Q: The target is a DUF6998 domain-containing protein from Alphaproteobacteria.

Target sequence: MSDDNAFRVRQILAEVRRLAVEYKALTGKPLGVTGEVAEHLAAEILGLDLADARSPGFDAIRTRDGRRERIQIKGRVIPRRNGASQRVGTIKRDAECDAVVLVLMDPDTFDALEIWEADMDAVRQRLAQPGSKARARGSLGVSEFRALAERIYP

Starting binder: SAVAEIIRQFFSLIIELLENGNPDVAREVFKIAFSDDDEDEEDVEEMFEAFKKNPPEIAEKFLKFFEQ

Structure prediction before any mutation:
Amino acid sequence: MSDDNAFRVRQILAEVRRLAVEYKALTGKPLGVTGEVAEHLAAEILGLDLADARSPGFDAIRTRDGRRERIQIKGRVIPRRNGASQRVGTIKRDAECDAVVLVLMDPDTFDALEIWEADMDAVRQRLAQPGSKARARGSLGVSEFRALAERIYP
Amino acid sequence: SAVAEIIRQFFSLIIELLENGNPDVAREVFKIAFSDDDEDEEDVEEMFEAFKKNPPEIAEKFLKFFEQ
Repeated sequence: MSDDNAFRVRQILAEVRRLAVEYKALTGKPLGVTGEVAEHLAAEILGLDLADARSPGFDAIRTRDGRRERIQIKGRVIPRRNGASQRVGTIKRDAECDAVVLVLMDPDTFDALEIWEADMDAVRQRLAQPGSKARARGSLGVSEFRALAERIYP
Repeated sequence: SAVAEIIRQFFSLIIELLENGNPDVAREVFKIAFSDDDEDEEDVEEMFEAFKKNPPEIAEKFLKFFEQ
């Protein structure tokens, strides 16, 4: 790596760090393109209103029958390999939301392939069950989440 | 939007790293932007390999989500 190339790489990494800080200042959460894509896919396909970037505890609002439902959205690619151990990521169990939506995306195109929804009460009940360090930190497996959820897309 | 501009800049930096012959650094920057808590590293690697095939096309797909 030449001295000029090494210098430019260091400049880029400093810029990456600056952008990550700016993203967190705007959104209140760490940088996450996968999560942003999942939120927009869910909003487009399900007809949700994306929440203000600084809204705590949920990512979108769904209005049905005059009721406003607060939705937490998670995203993952569907692996081409065996994904039996794949995890959803931390769910904010103390968040004021009504449901959790999981968007499963094509790893090559990033299109939504499946969308699953679970009632937040069911999610909280599962997370509260003792005997798992993962559940204690707010984490469920993808297959575990599907067992609590309904497939709502396609 | 301000978020869309940040994401556009991340893609621009990753593409520059690839064009300048720094694919390992580009991969690490990509992982910073695309990894999530508990996400399998192999899944992110698959996403990066797809991105490398046509970086401007894939970047445009992502940006459309923020500018619709």

A: All structures and binding effects here are computer predictions, not laboratory measurements.

Q: Are the binder mutations Glu42Lys and Phe65Glu good or bad for predicted binding?

A: Neither, so they are dropped. In helix 3, Lys42 replaces a salt bridge to target Arg81 with like charges. In helix 4, Glu65 loses packing on target Val37 and His40 and nears target Glu44. Both look unfavorable, but a new salt bridge from binder Glu39 to target Arg76 may help compensate.

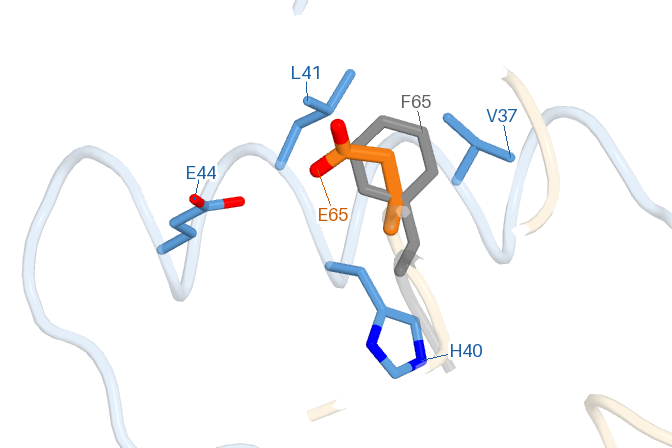
Phe65Glu near target Val37, His40, Leu41 and Glu44, with the old side chain gray, the new one orange and target residues blue. In every panel, a dashed line is a polar contact in that particular model; the text goes by what most predictions agree on, which may be fewer bonds.

Q: Where does the Asn20Gln, Phe66His variant stand against the best design so far?

A: Far behind in predicted binding, with no reliable pose. Asn20 hardly reaches the target, whereas Phe66 rests on target Glu36 and His40. A more polar ring may suit that spot poorly, but neither mutation is isolated.

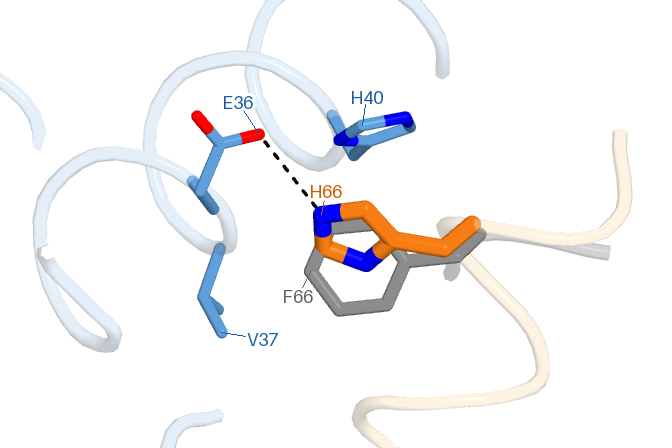
Phe66His near target Glu36, Val37 and His40.

Q: Would Leu13Tyr be a step backward?

A: No, the prediction is more like standing still, so leucine stays. This helix 1 residue lies against target Ile12 and Glu15. The larger tyrosine also reaches target Val16 and Leu19, without evident benefit.

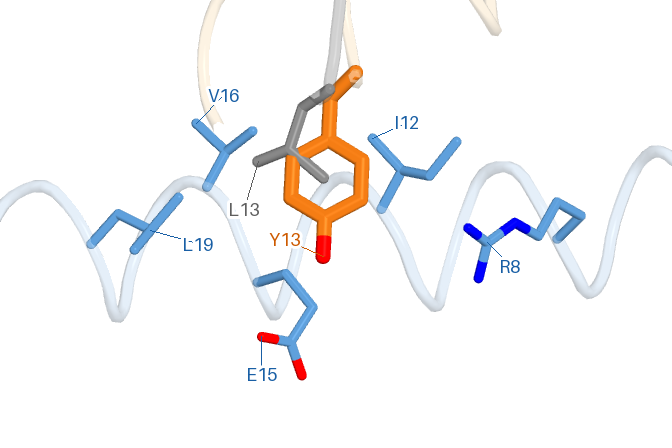
Leu13Tyr near target Arg8, Ile12, Glu15, Val16 and Leu19.

Q: Is Val29Ala with Asp36Gly good or bad?

A: Good for predicted binding, making this the best design so far. In helix 2, Ala29 gives up most of valine's packing on target Val16. In the following loop, Gly36 trades a salt bridge to target Arg76 for a backbone hydrogen bond with target Leu31. The pose shifts, and helix 1 gains contacts with target Val16, Ala20 and Leu31. A smaller side chain and a more flexible loop may together let the binder settle differently.

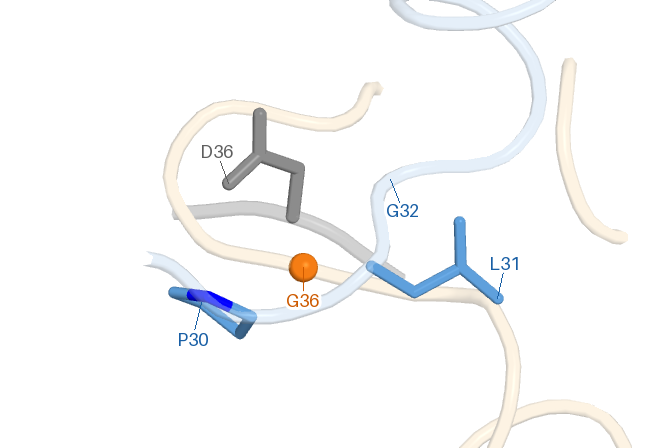
Asp36Gly near target Pro30, Leu31 and Gly32, with the old binder overlaid on the new pose.

Q: How does Leu17Val with Asn22Asp compare with that design?

A: It is predicted to fall behind. Leu17, in helix 1, covers target Val9 and Ile12, but the shorter valine reaches only Ile12. Loop residue 22 is marginal either way. Lost hydrophobic contact is a plausible cause, though the mutations are not separated.

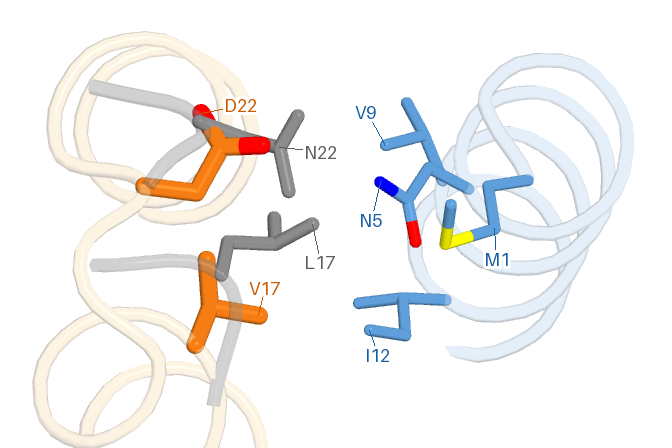
Leu17Val and Asn22Asp near target Met1, Asn5, Val9 and Ile12.

Q: Would Leu13Trp with Asp43Tyr set the binder back?

A: Yes, predicted binding worsens sharply, and no dependable pose emerges. Tryptophan may crowd leucine's site on target Ile12, Glu15 and Val16. Tyrosine removes the helix 3 charge that pairs Asp43 with target Arg76. Either could be responsible.

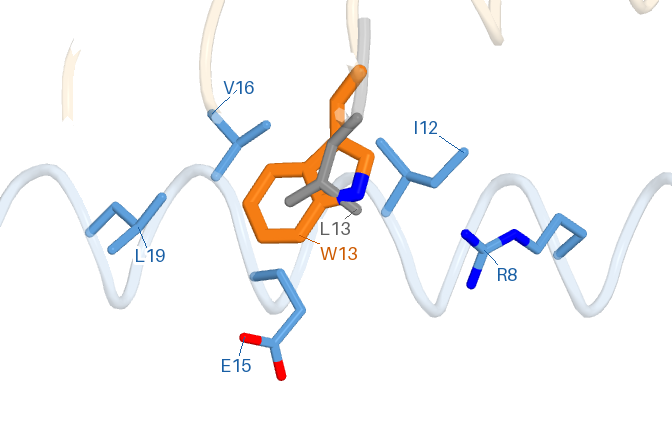
Leu13Trp near target Arg8, Ile12, Glu15, Val16 and Leu19.

Q: Good or bad for binding: Leu17Phe with Phe66Gln?

A: Very bad, in the model. Phe17 keeps leucine's contacts and adds target Leu13, but binder Glu16 comes off target Ile12. Gln66 only grazes target Glu36 and His40, where the ring had packed. Both a crowded helix 1 and the missing ring could contribute.

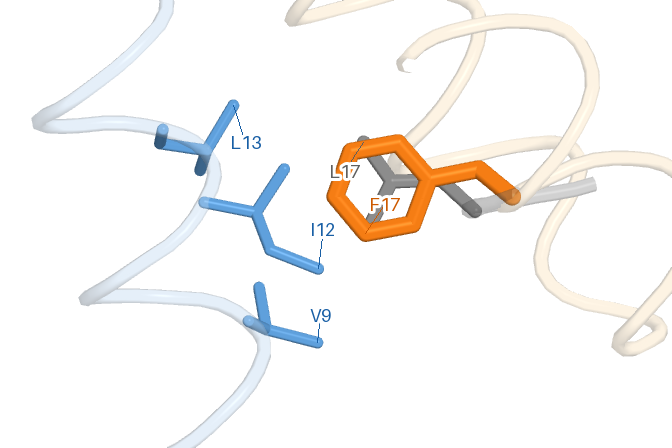
Leu17Phe near target Val9, Ile12 and Leu13.

Q: Where does Phe34Asn with Asp43Arg stand?

A: Far behind the best design so far, by prediction. At the end of helix 2, Asn34 hydrogen-bonds to the backbone of target Leu31 and Val33 but loses the ring's packing on them. Arg43 puts a positive charge beside target Arg76, replacing a salt bridge. Lost burial and repulsion are both plausible costs.

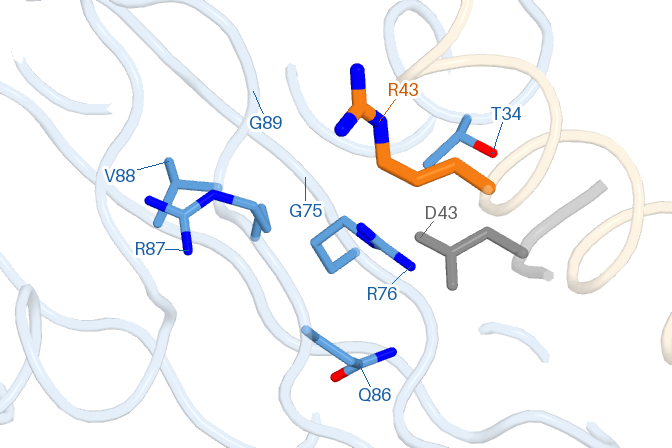
Asp43Arg near target Thr34, Gly75, Arg76, Gln86, Arg87, Val88 and Gly89.

Q: Would Ala33Gly be a step backward?

A: No, modelled binding stays about level, and alanine remains. This helix 2 residue only brushes target Val16 and Leu31, while glycine makes a backbone hydrogen bond with target Val33. Helix 1 gains packing on Val33 but loses some on target Leu19, Ala20 and Leu31, apparently an even exchange.

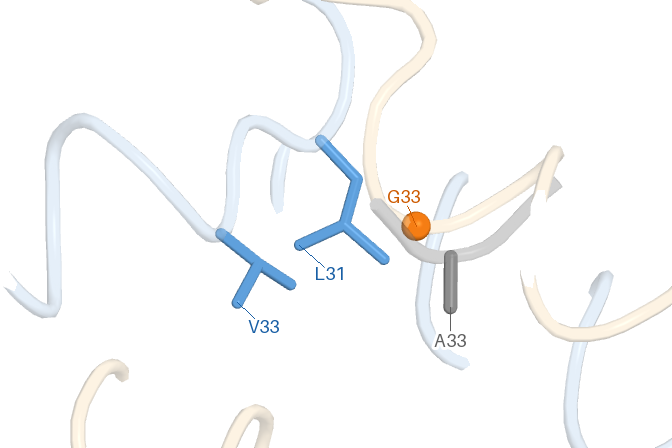
Ala33Gly near target Leu31 and Val33, with the old binder overlaid on the new pose.

Q: Is Leu17Phe alone good or bad?

A: Bad for predicted binding. The ring again adds target Leu13 to Val9 and Ile12, so the contacts don't explain the loss; its shape may fit less well. The drop is smaller than with Phe66Gln included, suggesting that mutation carries its own cost.

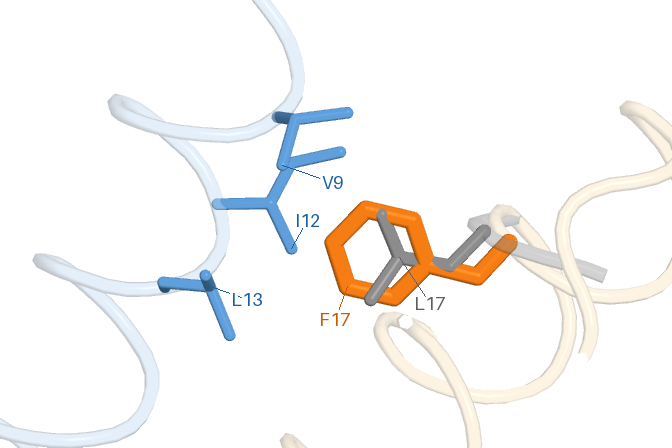
Leu17Phe near target Val9, Ile12 and Leu13.

Q: How does Ser35Phe compare with the best design so far?

A: It comes out ahead in predicted binding and takes over. Both side chains barely reach target Leu31, so direct contact doesn't explain it. Further along the same loop, binder Asp38 gains hydrogen bonds and packing with target Thr90, hinting that the mutation repositions the loop.

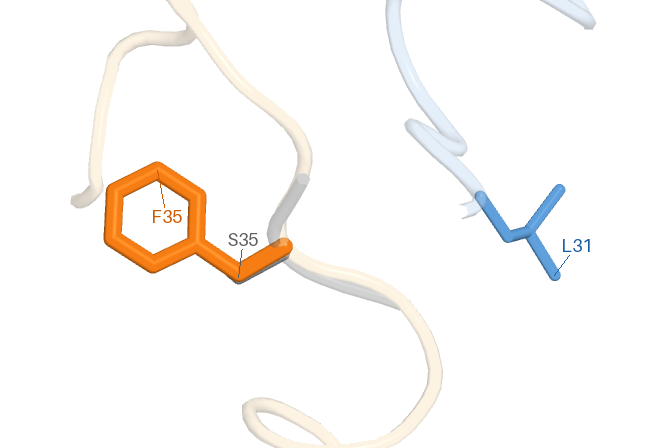
Ser35Phe near target Leu31.

Q: Would Leu13Arg with Lys61Ile be a setback?

A: Yes, binding is expected to worsen. Arg13 keeps leucine's packing and forms a salt bridge with target Glu15, though it nears the positive target Arg8. In helix 4, Ile61 loses lysine's salt bridge to target Asp111, its hydrogen bond to target Thr109 and most of its packing on Thr109 and Phe110. Those losses may outweigh the new charge pair.

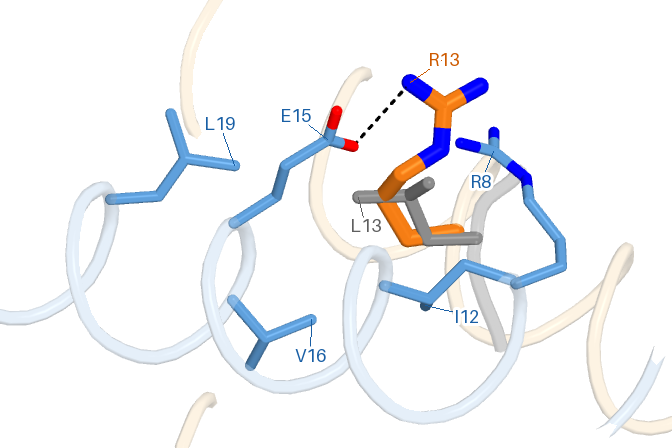
Leu13Arg near target Arg8, Ile12, Glu15, Val16 and Leu19.

Q: Good or bad: Leu17Tyr?

A: Very bad in the prediction, which finds no convincing pose. Leucine fits against target Val9 and Ile12, and a bulky ring with a polar hydroxyl probably suits that hydrophobic patch poorly.

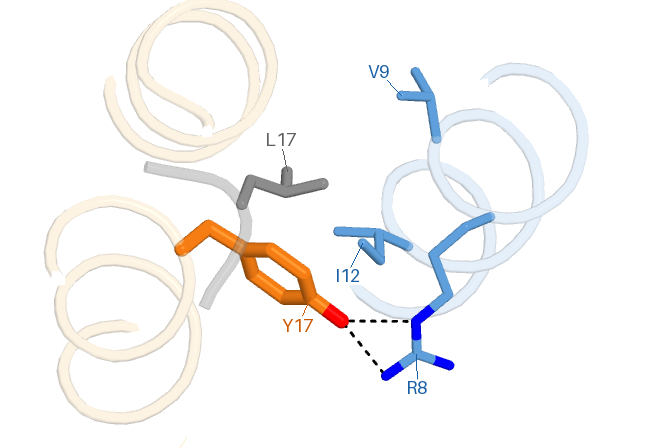
Leu17Tyr near target Arg8, Val9 and Ile12.

Q: Where does Phe34Tyr stand?

A: Far behind in computed binding. Tyrosine still touches target Val33 but loses the backbone hydrogen bond to it and the packing on target Leu31. Binder Gly36 and Asp37 also lose contacts with target Leu31 and Pro30. As with asparagine, a polar group seems unwelcome here.

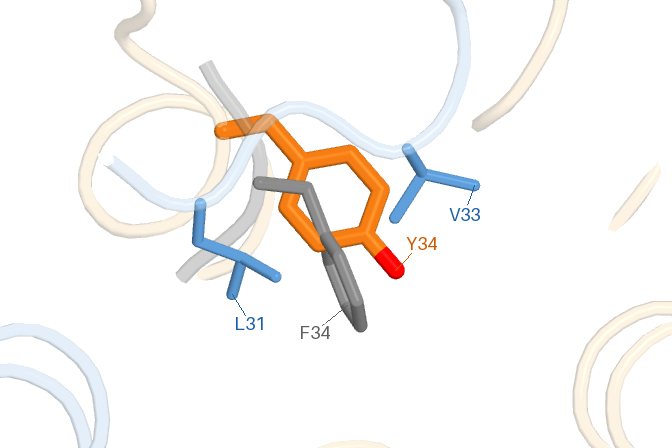
Phe34Tyr near target Leu31 and Val33.

Q: Would Val25Thr with Met47Leu be a step backward?

A: Yes, predicted binding weakens. In helix 2, Thr25 still meets target Val9 and Leu13, and in helix 3, Leu47 still meets target Val33 and Phe110. These contacts don't explain the decline, though threonine brings a hydroxyl to a hydrophobic surface and leucine is less adaptable than methionine.

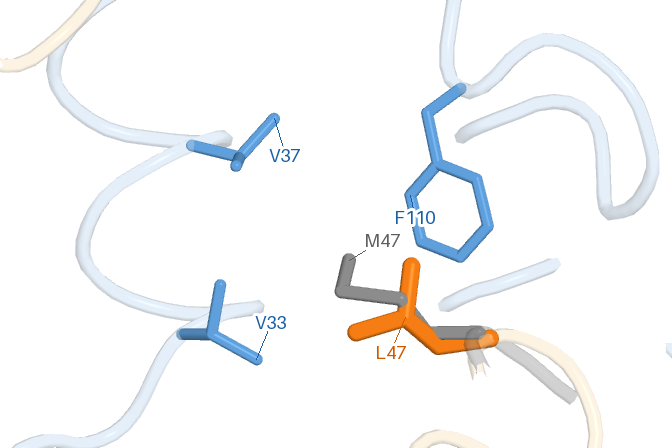
Met47Leu near target Val33, Val37 and Phe110.

Q: Is Leu13Arg with Ala50Ser good or bad?

A: Good for predicted binding, and both are kept. Arg13 again retains leucine's packing and pairs with target Glu15. In helix 3, Ala50 simply rests on target Asp108, whereas serine hydrogen-bonds to it and to the backbone of target Pro107. Neither mutation is tested alone, but Arg13's two results suggest that its partner matters. Binder Lys61 loses its salt bridge and hydrogen bond here too, so those alone are unlikely to explain the Lys61Ile variant's decline.

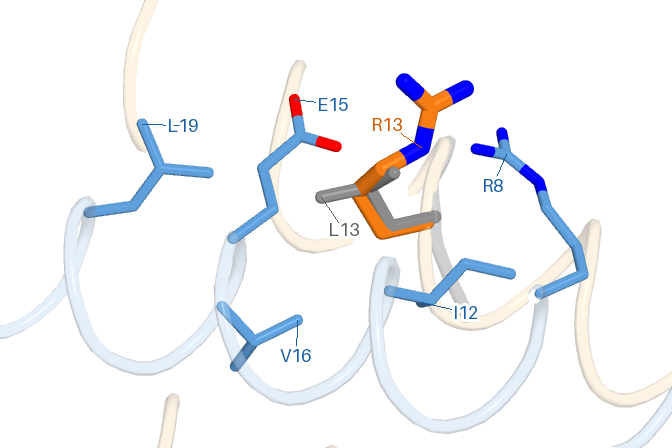
Leu13Arg near target Arg8, Ile12, Glu15, Val16 and Leu19.

Q: Which design is best overall?

A: That last variant, carrying Leu13Arg, Val29Ala, Ser35Phe, Asp36Gly and Ala50Ser. It is predicted to bind far better than the start, with a confidently modelled interface.

Final binder: SAVAEIIRQFFSRIIELLENGNPDVAREAFKIAFFGDDEDEEDVEEMFESFKKNPPEIAEKFLKFFEQ

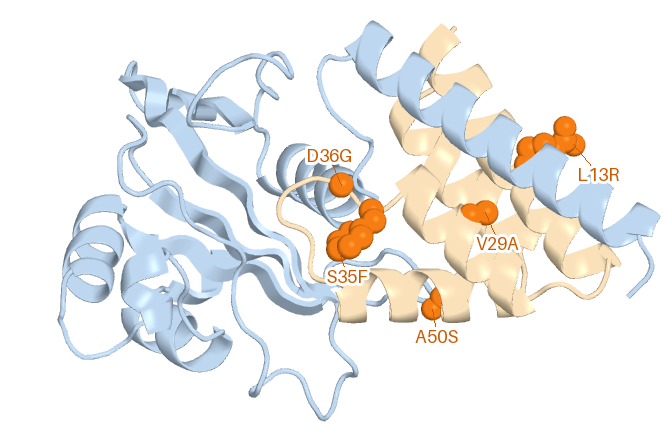
The final complex, with the target pale blue, the binder pale orange and side chains that differ from the start as orange spheres.

Q: What does this target want from a binder?

A: The predictions favor well-fitted hydrophobic side chains bordered by matching polar ones. Binder Ile6, Ile7, Phe10, Leu17 and Val25 cover the target's hydrophobic stretch from Val9 to Leu31. The clearest preferences are leucine at 17 and phenylalanine at 34, the latter against target Leu31 and Val33. Binder Met47 and Phe62 pack on target Val33 and Phe110, and a ring at 66, beside target Glu36, appears worth keeping.

Among polar contacts, the favored design pairs binder Asp43 with target Arg76, binder Arg13 with target Glu15, and binder Ser50 with target Asp108, though none is tested alone. Its loop carries Phe35, which seems to act indirectly, and Gly36, which arrives together with Ala29.

The predictions argue against aromatic rings at 17 and polar groups at 34. Less certainly, since they come in pairs, they disfavor valine at 17, isoleucine at 61 and removing the negative charge at 43.